A helical tryptophan, flanked by leucines and isoleucines, marked the site on this target, a bacterial glycosyltransferase subfamily 4-like N-terminal domain-containing protein. The binder was an antibody Fv. All structures and outcomes here were computed, and none was tested experimentally.

Target sequence: MNVGIDISQVVYEGTGVGRYVREMVKQIIQLDTNNTYVLFGSSLRQRNKLETFCDEVKNSNPSVKTVIISLPPTILDWLWNILHIIPIPWFTGPLDVFWSSDWTQPPLGKGVRGITTIHDVSFLHYPESFDKTIISVQNHRLKWAKRECQHFLCDSEATKRDAEKLLHIDPSRLSVIYPGYSSALNT

Starting Fv: VH: EVKLVESGGGLVQPGGSRKLSCAASGFNFDDDVMAWVRQAPGKGPEWVAFILNGPGIKYYADTVTGRFTISRENAKNTLYLEMSSLRSEDTAMYYCARLDPDLEYLGALKYWGQGTSVTVSS VL: DVVMTQTPLSLPVSLGDQASISCRSSQSLDDLDADLFIHWYLQKPGQSPKLLIYKVSNRASGVPDRFSGSGSGTDFTLKISRVEAEDLGVYFCSQAVQPPITFGGGTKLEIK

Co-folded model of the target and the binder:
């Protein structure tokens, strides 16, 4: 299968989200040699961090393809979460599966199955503690993800419970996966 | 300062063709999303097309799909609009525009050229 | 497509008057946050449009504080507290929430 992964958030070094994406991608690329991977990343100002990460991944698995573009997150939010135009295969080429980030949900295109990550739903519990922009991005992105994705990856059991209760996602579509697991898989 | 200067307009017969150019300066053209917007006499503006600078992705209004082609030449800081099968309803002032990448201006056209007029008349 | 309907089509004023221009969308733009993508432009005679107000109520750089925007849902308003000669021209609203991006037909602010 052709599997696309949005790696844009690896540029946020020192954050939980950045670490999650970085470690999960490295684990998947090392453990799975049966699929073709296309890493998609976008950053206007931190493109070099995407390039460094992609070089690291290619050193461990040279068959991985990469597509890096220079669009800022605000433009992708508008194109994908708001307008919902320009499907991800227009950037990556043909895909069977696309794993989107927790910030944007592109239109997937015909025949592409969607997976996305939910890191945190605290903005639903405590909306007054969050910037309105964050709440807006998450509400618009999750509207499309709930409609178009087949499966949701959560980084904790608490997030999984909240996704079921607050986002009304069927628990059969939810799984917990986190990167600390990768260092325990010395098989 | 941002400058956008359109050229290439004029009178053309129905069914004819025209190529518009937009010379850009004052910003990093290579990384920006660029657009064409038109305005028929006495009417509001209408989106025509925009072009990303990543893999060269283009998006067209339904009214021009299949007849117009947006393109860019980054080495020359120039945006183009090739128009074919022109109709009387394509008569308008054609503006080159830059989409603002700032979150505060999302979906807004902060930077417009002065326009070039295209008149489709027999 | 979302149609943006402006009223009035022409607004004759005397200098120093207050002016109010309305823009109504043909459909609910749905989310409370969708209003963040409503913008206003001024087109002076012989010039291209210029951004005036973005995200319903925020003035673009260099725009005087006599301009204010408000609204929600389907109804949006631009107000000018005291009209000056440099304010004359055609005003357009726009929505950038649902494809395709659409503009209003314009309101001409002119001297009586």
């Amino acid at each position: 299968m052709n599997v696309g992964i949005d790696i844009s958030q690896v540029v946020y070094e020192g954050t939980g989200v950045g670490r999650y994406v970085r470690e999960m991608v490295k684990q998947i690329i090392q453990l799975d040699t049966n699929n073709t991977y296309v890493l998609f990343g976008s950053s206007l100002r931190q493109r070099n961090k995407l390039e460094t990460f992609c070089d690291e991944v290619k050193n461990s698995n040279p068959s991985v393809k990469t597509v890096i573009i220079s669009l800022p997150p605000t433009i992708l939010d508008w194109l994908w979460n708001i307008l919902h135009i320009i499907p991800i295969p227009w950037f990556t080429g043909p895909l069977d599966v696309f794993w989107s980030s927790d910030w944007t949900q592109p239109p997937l295109g015909k025949g592409v199955r969607g997976i996305t990550t939910i890191h945190d739903v605290s903005f639903l519990h405590y909306p007054e503690s969050f910037d309105k922009t964050i709440i807006s991005v998450q509400n618009h992105r999750l509207k499309w993800a709930k409609r178009e994705c087949q499966h949701f990856l959560c980084d904790s059991e608490a997030t999984k419970r909240d996704a079921e209760k607050l986002l009304h996602i069927d628990p059969s579509r939810l799984s917990v996966i986190y990167p600390g697991y990768s260092s325990a898989l010395n098989t | 300062e941002v400058k956008l200067v359109e050229s290439g307009g004029g009178l053309v017969q129905p069914g004819g063709s025209r190529k518009l150019s937009c010379a850009a300066s004052g910003f990093n053209f290579d990384d920006d999303v660029m657009a064409w917007v038109r305005q028929a006499p006495g009417k509001g503006p209408e989106w025509v097309a925009f072009i990303l600078n990543g893999p060269g992705i283009k998006y067209y209004a339904d009214t021009v799909t299949g007849r117009f082609t947006i393109s860019r030449e980054n080495a020359k800081n120039t945006l183009y609009l090739e128009m074919s099968s022109l109709r009387s309803e394509d008569t308008a002032m054609y503006y080159c525009a830059r989409l603002d990448p700032d979150l505060e201006y999302l979906g807004a056209l902060k930077y417009w050229g002065q326009g070039t007029s295209v008149t489709v008349s027999s | 497509d979302v149609v943006m309907t402006q009223t009035p089509l022409s607004l004759p004023v005397s200098l120093g008057d207050q002016a109010s221009i309305s823009c109504r969308s043909s459909q609910s733009l749905d989310d409370l946050d969708a209003d963040l993508f409503i913008h206003w432009y001024l087109q002076k005679p012989g010039q291209s449009p210029k951004l005036l107000i973005y995200k319903v109520s925020n003035r673009a750089s260099g725009v005087p504080d006599r301009f204010s925007g408000s609204g929600s849902g389907t109804d949006f308003t631009l107000k000018i507290s005291r009209v000056e000669a440099e304010d004359l021209g055609v005003y357009f609203c726009s929505q950038a929430v649902q494809p395709p991006i659409t503009f209003g037909g314009g309101t001409k602010l002119e001297i009586k």

Numbering runs sequentially along each chain, without an antibody numbering scheme. H: and L: mark the binder's heavy and light chains, and unprefixed residues are the target's. At the start, CDR-H3, CDR-L1 and CDR-L3 converged on Trp78, while CDR-H2 covered a greasy patch including Leu79, Ile85, Ile86, Trp90 and Phe91.

## Mutant 1

H:V33Y came out far behind the starting design in the prediction. The CDR-H1 valine had only grazed Leu71 and Ile75, and with tyrosine no reliable pose emerged. The space probably could not hold a phenol ring.

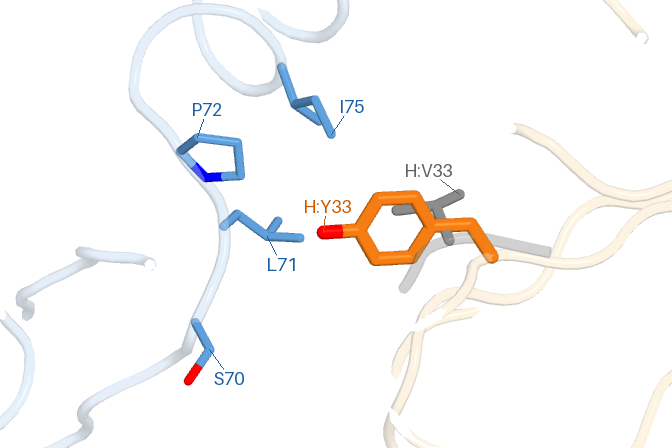
H:V33Y near Leu71 and Ile75, with the old side chain gray, the new one orange and target residues blue. Here and below, any dashes link polar atoms that lie close in one sampled model; the text goes by what most predictions agree on, which may be fewer bonds.

## Mutant 2

L:F37Y was predicted to destabilize the complex severely. The CDR-L1 phenylalanine had rested against Trp78 and Ile82, whereas the mutant could not be placed with confidence. Only a hydroxyl was added, suggesting too little room or no polar partner for it.

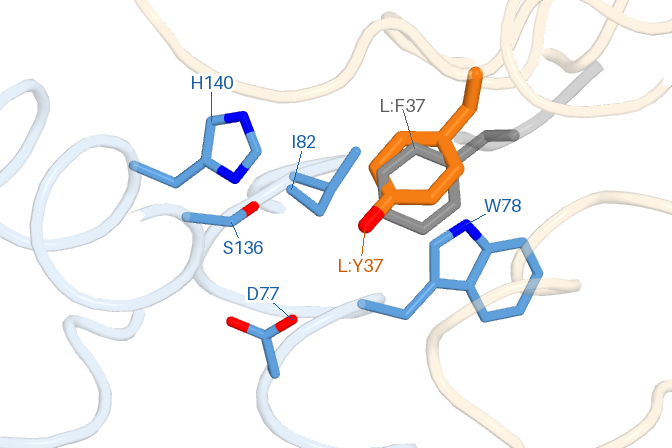
L:F37Y beside Trp78 and Ile82.

## Mutant 3

With L:L36R, the Fv was predicted to bind more tightly. The CDR-L1 leucine had made no lasting contact. Arginine formed a salt bridge with Asp77 and lay against Ser136, hydrogen-bonding to it, so its reach and charge apparently suited this polar rim. The mutant became the running best.

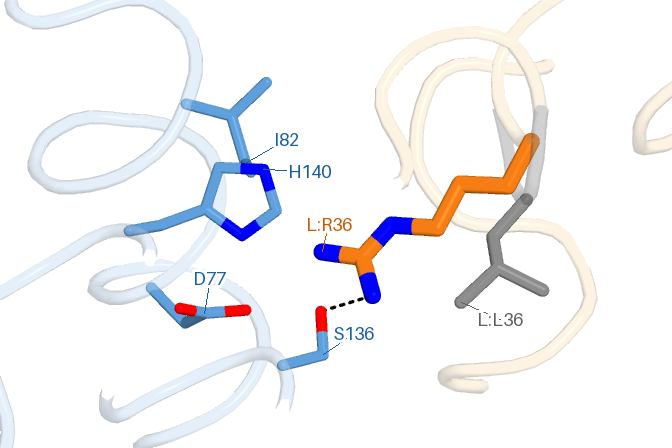
L:L36R with Asp77 and Ser136.

## Mutant 4

H:D100Y with H:G107K fell far behind the running best in the prediction. The original CDR-H3 residues had brushed Ile75 and Trp78, respectively, and the mutant had no dependable pose. Either larger side chain may have crowded the loop.

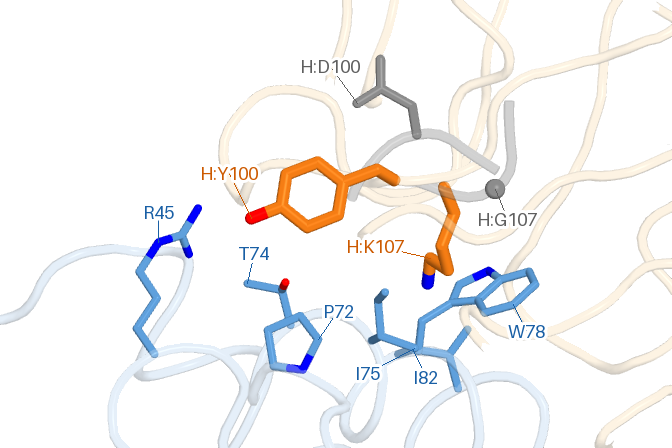
H:D100Y and H:G107K near Ile75 and Trp78.

## Mutant 5

Predicted binding was much weaker with H:F50K. The CDR-H2 phenylalanine had covered Leu79, Ile85 and Ile86, and lysine left the pose uncertain. Burying a charge among these hydrocarbons was the likely cost.

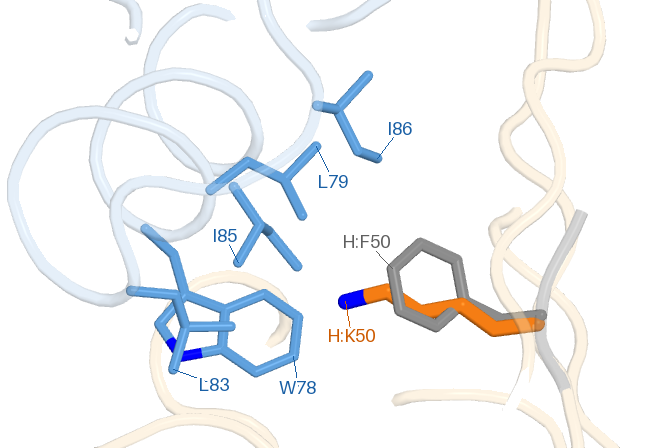
H:F50K, overlaid on the earlier pose, beside Leu79, Ile85 and Ile86.

## Mutant 6

Together, H:D31L and H:L52F were predicted to destabilize the complex greatly. Contact with Leu44 faded at H:31, while H:52 exchanged Leu71 and Phe91 for Leu71, Ile75 and Leu79. H:Phe50 lost its hold on Leu79, Ile85 and Ile86, perhaps displaced by the new ring. Gains elsewhere, H:Pro55 against Phe91 and a salt bridge from L:Asp35 to Lys132, did not compensate.

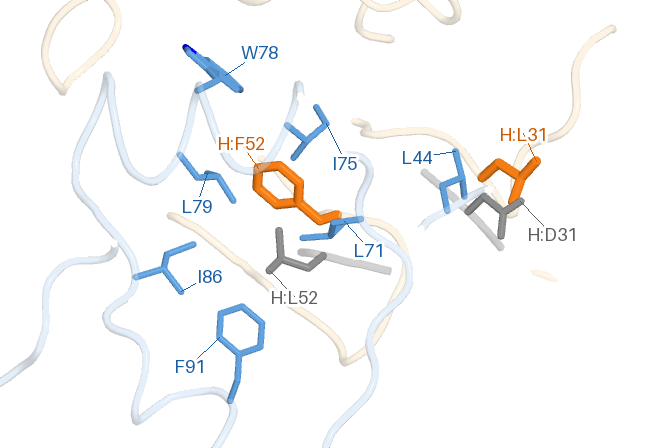
H:D31L and H:L52F with Leu44, Leu71, Ile75 and Leu79.

## Mutant 7

The prediction put L:I101Y far behind. The CDR-L3 isoleucine had pressed against Trp78, but tyrosine kept no steady contact, and H:Tyr59 lost Trp90. Although H:Leu52 gained Leu79 and L:Asp35 paired with Lys132, the compact aliphatic side chain seemed the better fit.

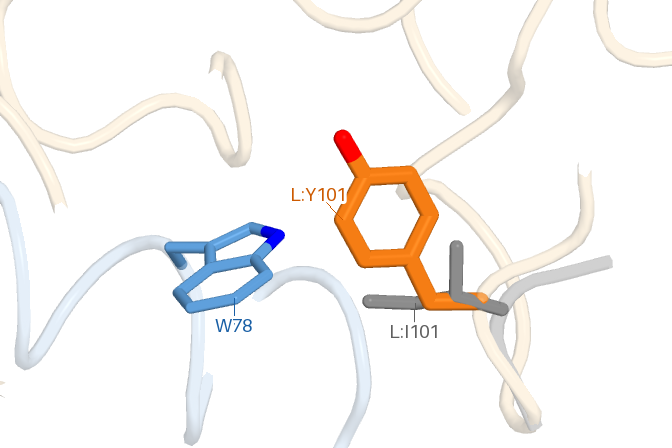
L:I101Y beside Trp78.

## Mutant 8

H:F50L with H:I57V left predicted binding about unchanged. H:Leu50 gave up Leu79 and Ile85 and merely skimmed Ile86, while H:Val57 lost Ile86 but kept Trp90 and Phe91. The patch apparently tolerated smaller nonpolar residues, though the thinner contacts did not explain why. Neither mutation was kept.

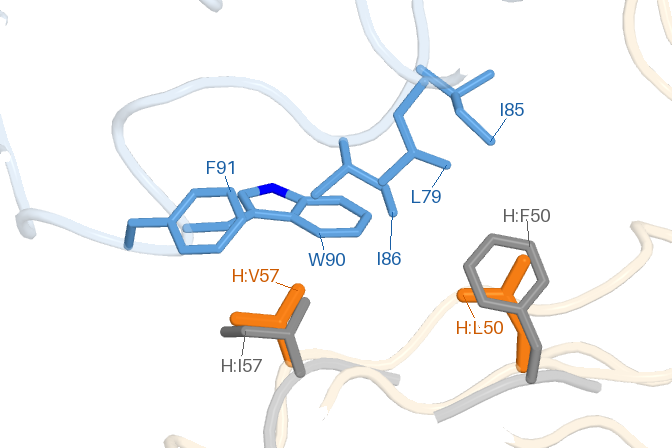
H:F50L and H:I57V with Leu79, Ile85, Ile86, Trp90 and Phe91.

## Mutant 9

The mutant carrying H:Y59F and L:V97L was predicted to bind far more weakly. Without its hydroxyl, H:59 retained Ile85 and Ile86 but lost Trp90. L:97 still only grazed Ile82 and Leu83. These modest changes did not account for so large a drop, and neither mutation could be singled out.

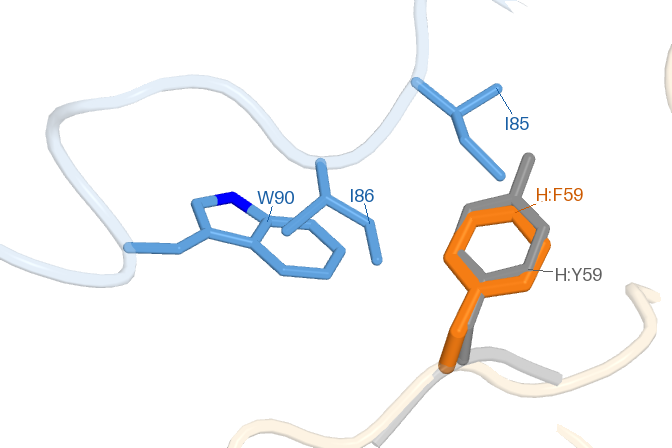
H:Y59F with Ile85, Ile86 and Trp90.

## Mutant 10

Combining H:L52F with H:G107Y was predicted to destabilize the complex sharply. H:Leu52 had lain against Leu71 and Phe91, with H:Gly107 just reaching Trp78, and the mutant gave no trustworthy pose. Bulk at either position may have been responsible.

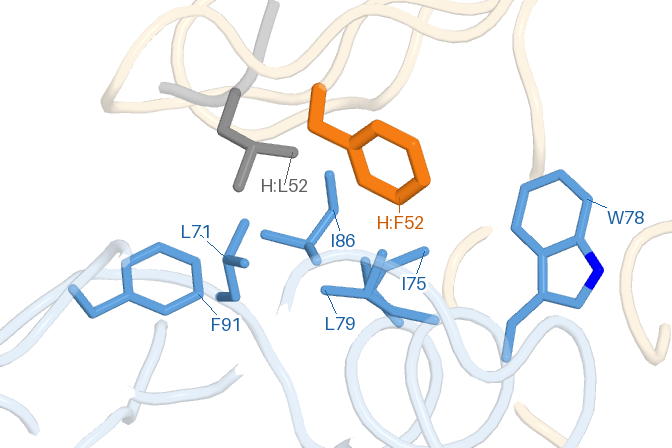
H:L52F near Leu71, Leu79 and Phe91.

## Mutant 11

H:K110A came out level in the prediction and was not kept. Neither lysine nor alanine at this CDR-H3 position steadily touched the target, which probably explained the indifference.

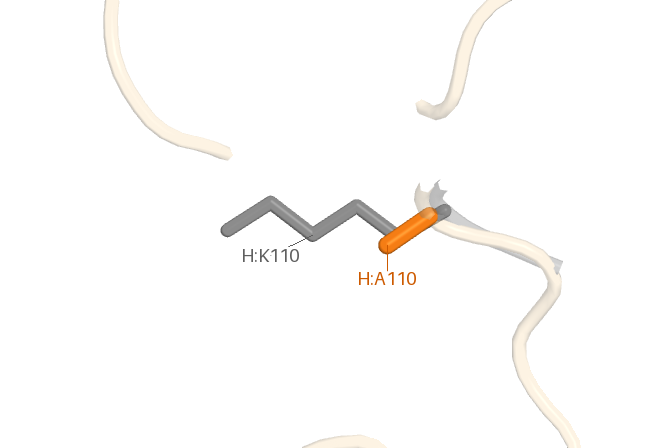
H:K110A, with no target residue close enough to draw.

## Mutant 12

Much weaker binding was predicted for H:L52V with L:D33N. H:Leu52 had contacted Leu71 and Phe91, and L:Asp33 had hydrogen-bonded to Ser136. No convincing pose remained, so the shorter reach of valine and the loss of aspartate's charge were both possible causes.

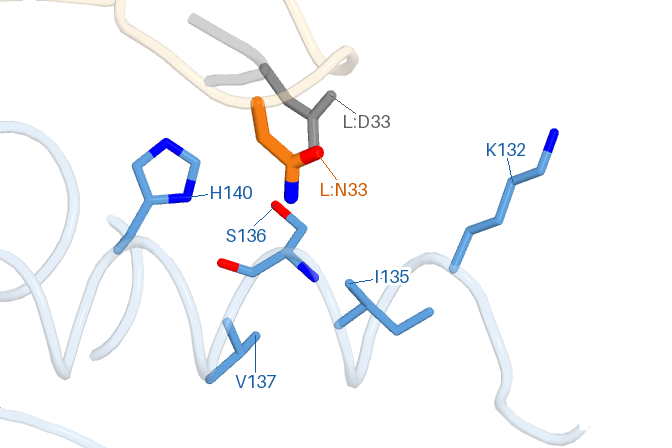
L:D33N, overlaid on the earlier pose, near Lys132, Ser136 and His140.

## Mutant 13

H:V33I with H:P101F came out ahead in the prediction. Isoleucine settled against Leu71, which valine had scarcely reached. In CDR-H3, H:101 traded a backbone hydrogen bond to Thr74 for packing against Leu44, Pro72 and Ile75. Both mutations plausibly buried more nonpolar surface, though their shares were unknown. Both joined L:L36R in the running best.

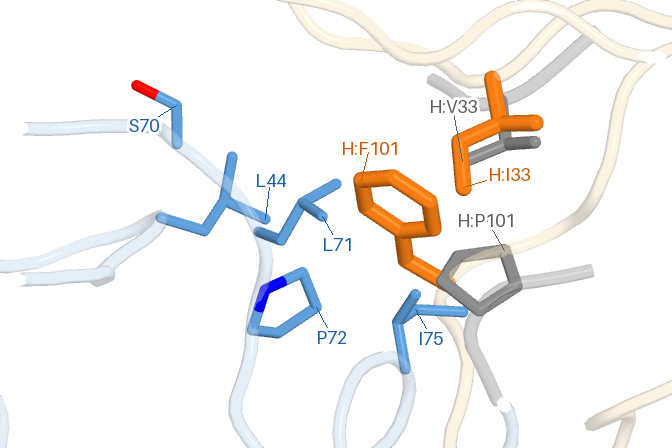
H:V33I and H:P101F with Leu44, Leu71, Pro72 and Ile75.

## Mutant 14

H:G54V with L:V97A was predicted to stabilize the complex. Glycine had made no steady contact, whereas valine extended CDR-H2 onto Ile69 and Phe91. L:97 remained marginal to Ile82 and Leu83. Elsewhere, H:Pro55 lost Ile69, H:Ile57 gained Ile86, and L:Asp30 packed against and hydrogen-bonded to His140. The new valine offered the more direct explanation, but it was never tested alone. Both mutations entered the running best.

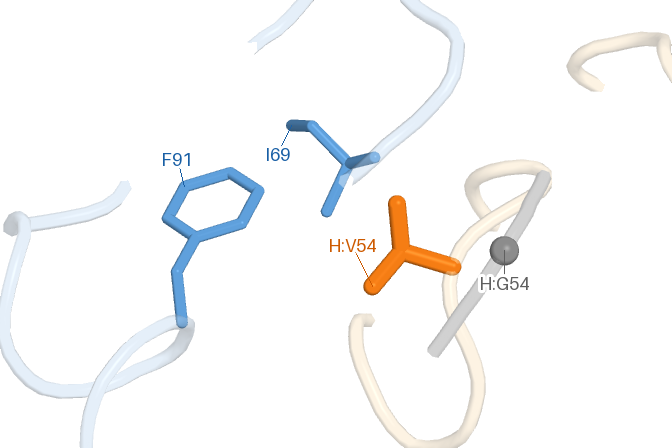
H:G54V with Ile69 and Phe91.

## Mutant 15

In the prediction, H:F50Y with H:F101L trailed the running best by a wide margin. H:50 shifted from Leu79, Ile85 and Ile86 to Trp78, while H:101 kept Pro72 and Ile75 but lost Leu44 and Leu71. H:Asn53 gained Leu71, and L:Asp30 let go of His140. The cause may have been a hydroxyl in greasy surroundings, reduced coverage by leucine, or both.

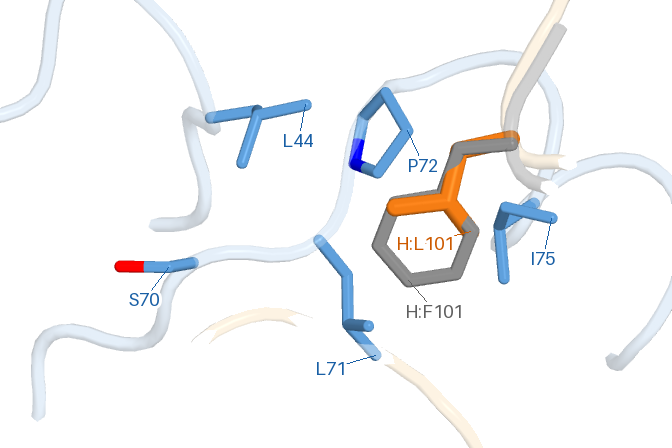
H:F101L with Leu44, Leu71, Pro72 and Ile75.

## Mutant 16

L:A96I made no appreciable difference to predicted binding and was dropped. Both residues lay against Trp78 and hydrogen-bonded to it through the CDR-L3 backbone, an interaction needing no particular side chain. L:Phe37 lost Trp78, possibly offsetting any benefit from the extra bulk.

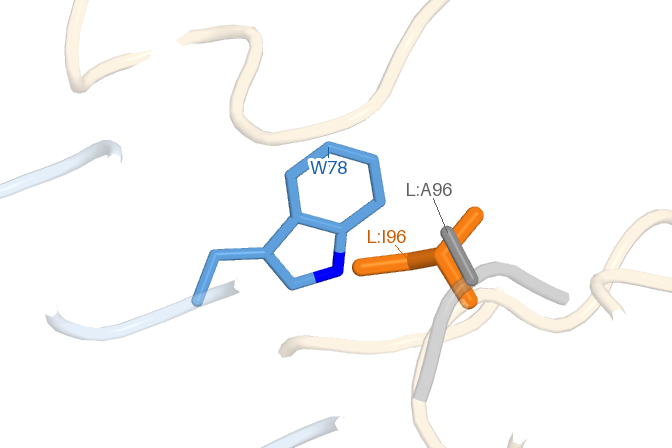
L:A96I beside Trp78.

## Mutant 17

The predicted stability of the complex held steady with H:D31E. The CDR-H1 aspartate had by then no lasting contact, and glutamate only brushed Leu44, a poor partner for a carboxylate. The running best stood.

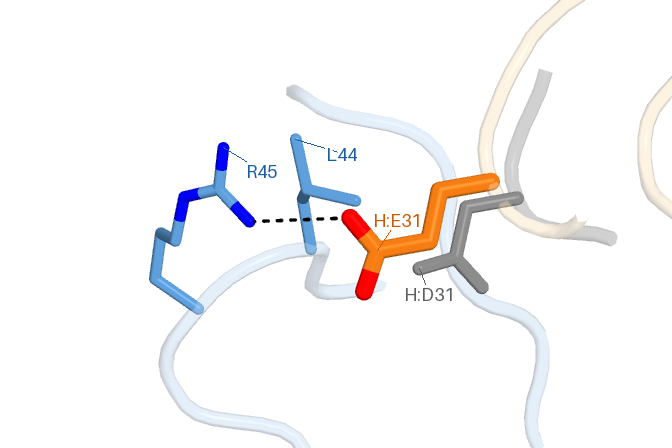
H:D31E near Leu44 and Arg45.

## The final design

Mutant 14 was the best overall, carrying H:V33I, H:G54V, H:P101F, L:L36R and L:V97A. It came out far ahead of the start in the prediction, with a confidently modelled interface.

Final Fv: VH: EVKLVESGGGLVQPGGSRKLSCAASGFNFDDDIMAWVRQAPGKGPEWVAFILNVPGIKYYADTVTGRFTISRENAKNTLYLEMSSLRSEDTAMYYCARLDFDLEYLGALKYWGQGTSVTVSS VL: DVVMTQTPLSLPVSLGDQASISCRSSQSLDDLDADRFIHWYLQKPGQSPKLLIYKVSNRASGVPDRFSGSGSGTDFTLKISRVEAEDLGVYFCSQAAQPPITFGGGTKLEIK

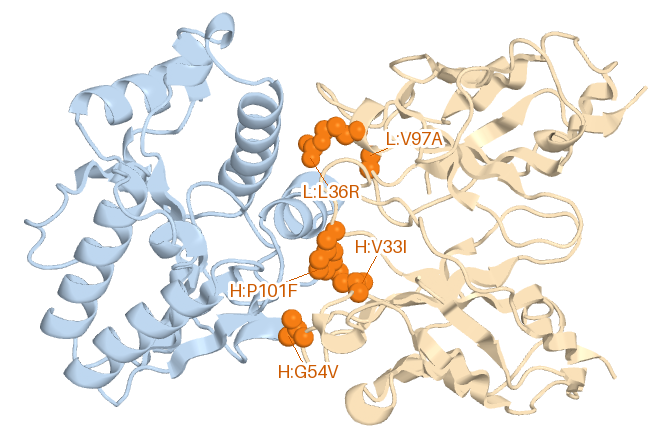
The final complex, with the target pale blue, the binder pale orange and the side chains that differ from the start as orange spheres.

The predictions favored a close nonpolar enclosure for Trp78, built from H:Leu99, H:Leu106, L:Phe37 and L:Ile101, with a backbone hydrogen bond from L:96. On the neighboring patch, from Leu79 to Phe91, they favored hydrophobic CDR-H2 residues: H:Phe50, H:Leu52, H:Ile57 and H:Tyr59, although leucine at H:50 with valine at H:57 was tolerated. Paired mutations supported extending this cover with aliphatic side chains at H:33 and H:54, toward Leu71 and Ile69, and an aromatic ring at H:101, over Leu44, Pro72 and Ile75.

At the polar rim, the predictions favored a long cationic side chain at L:36 for Asp77 and Ser136, the only gain traced to a single mutation. L:Asp30 and L:Asp33 lay alongside, meeting His140 and Ser136.

The clearest things to avoid were a positive charge at H:50 and tyrosine at H:33, L:37 or L:101. Resizing H:Leu52 or enlarging H:Gly107 also accompanied large predicted losses, but only in pairs, so those warnings were less certain.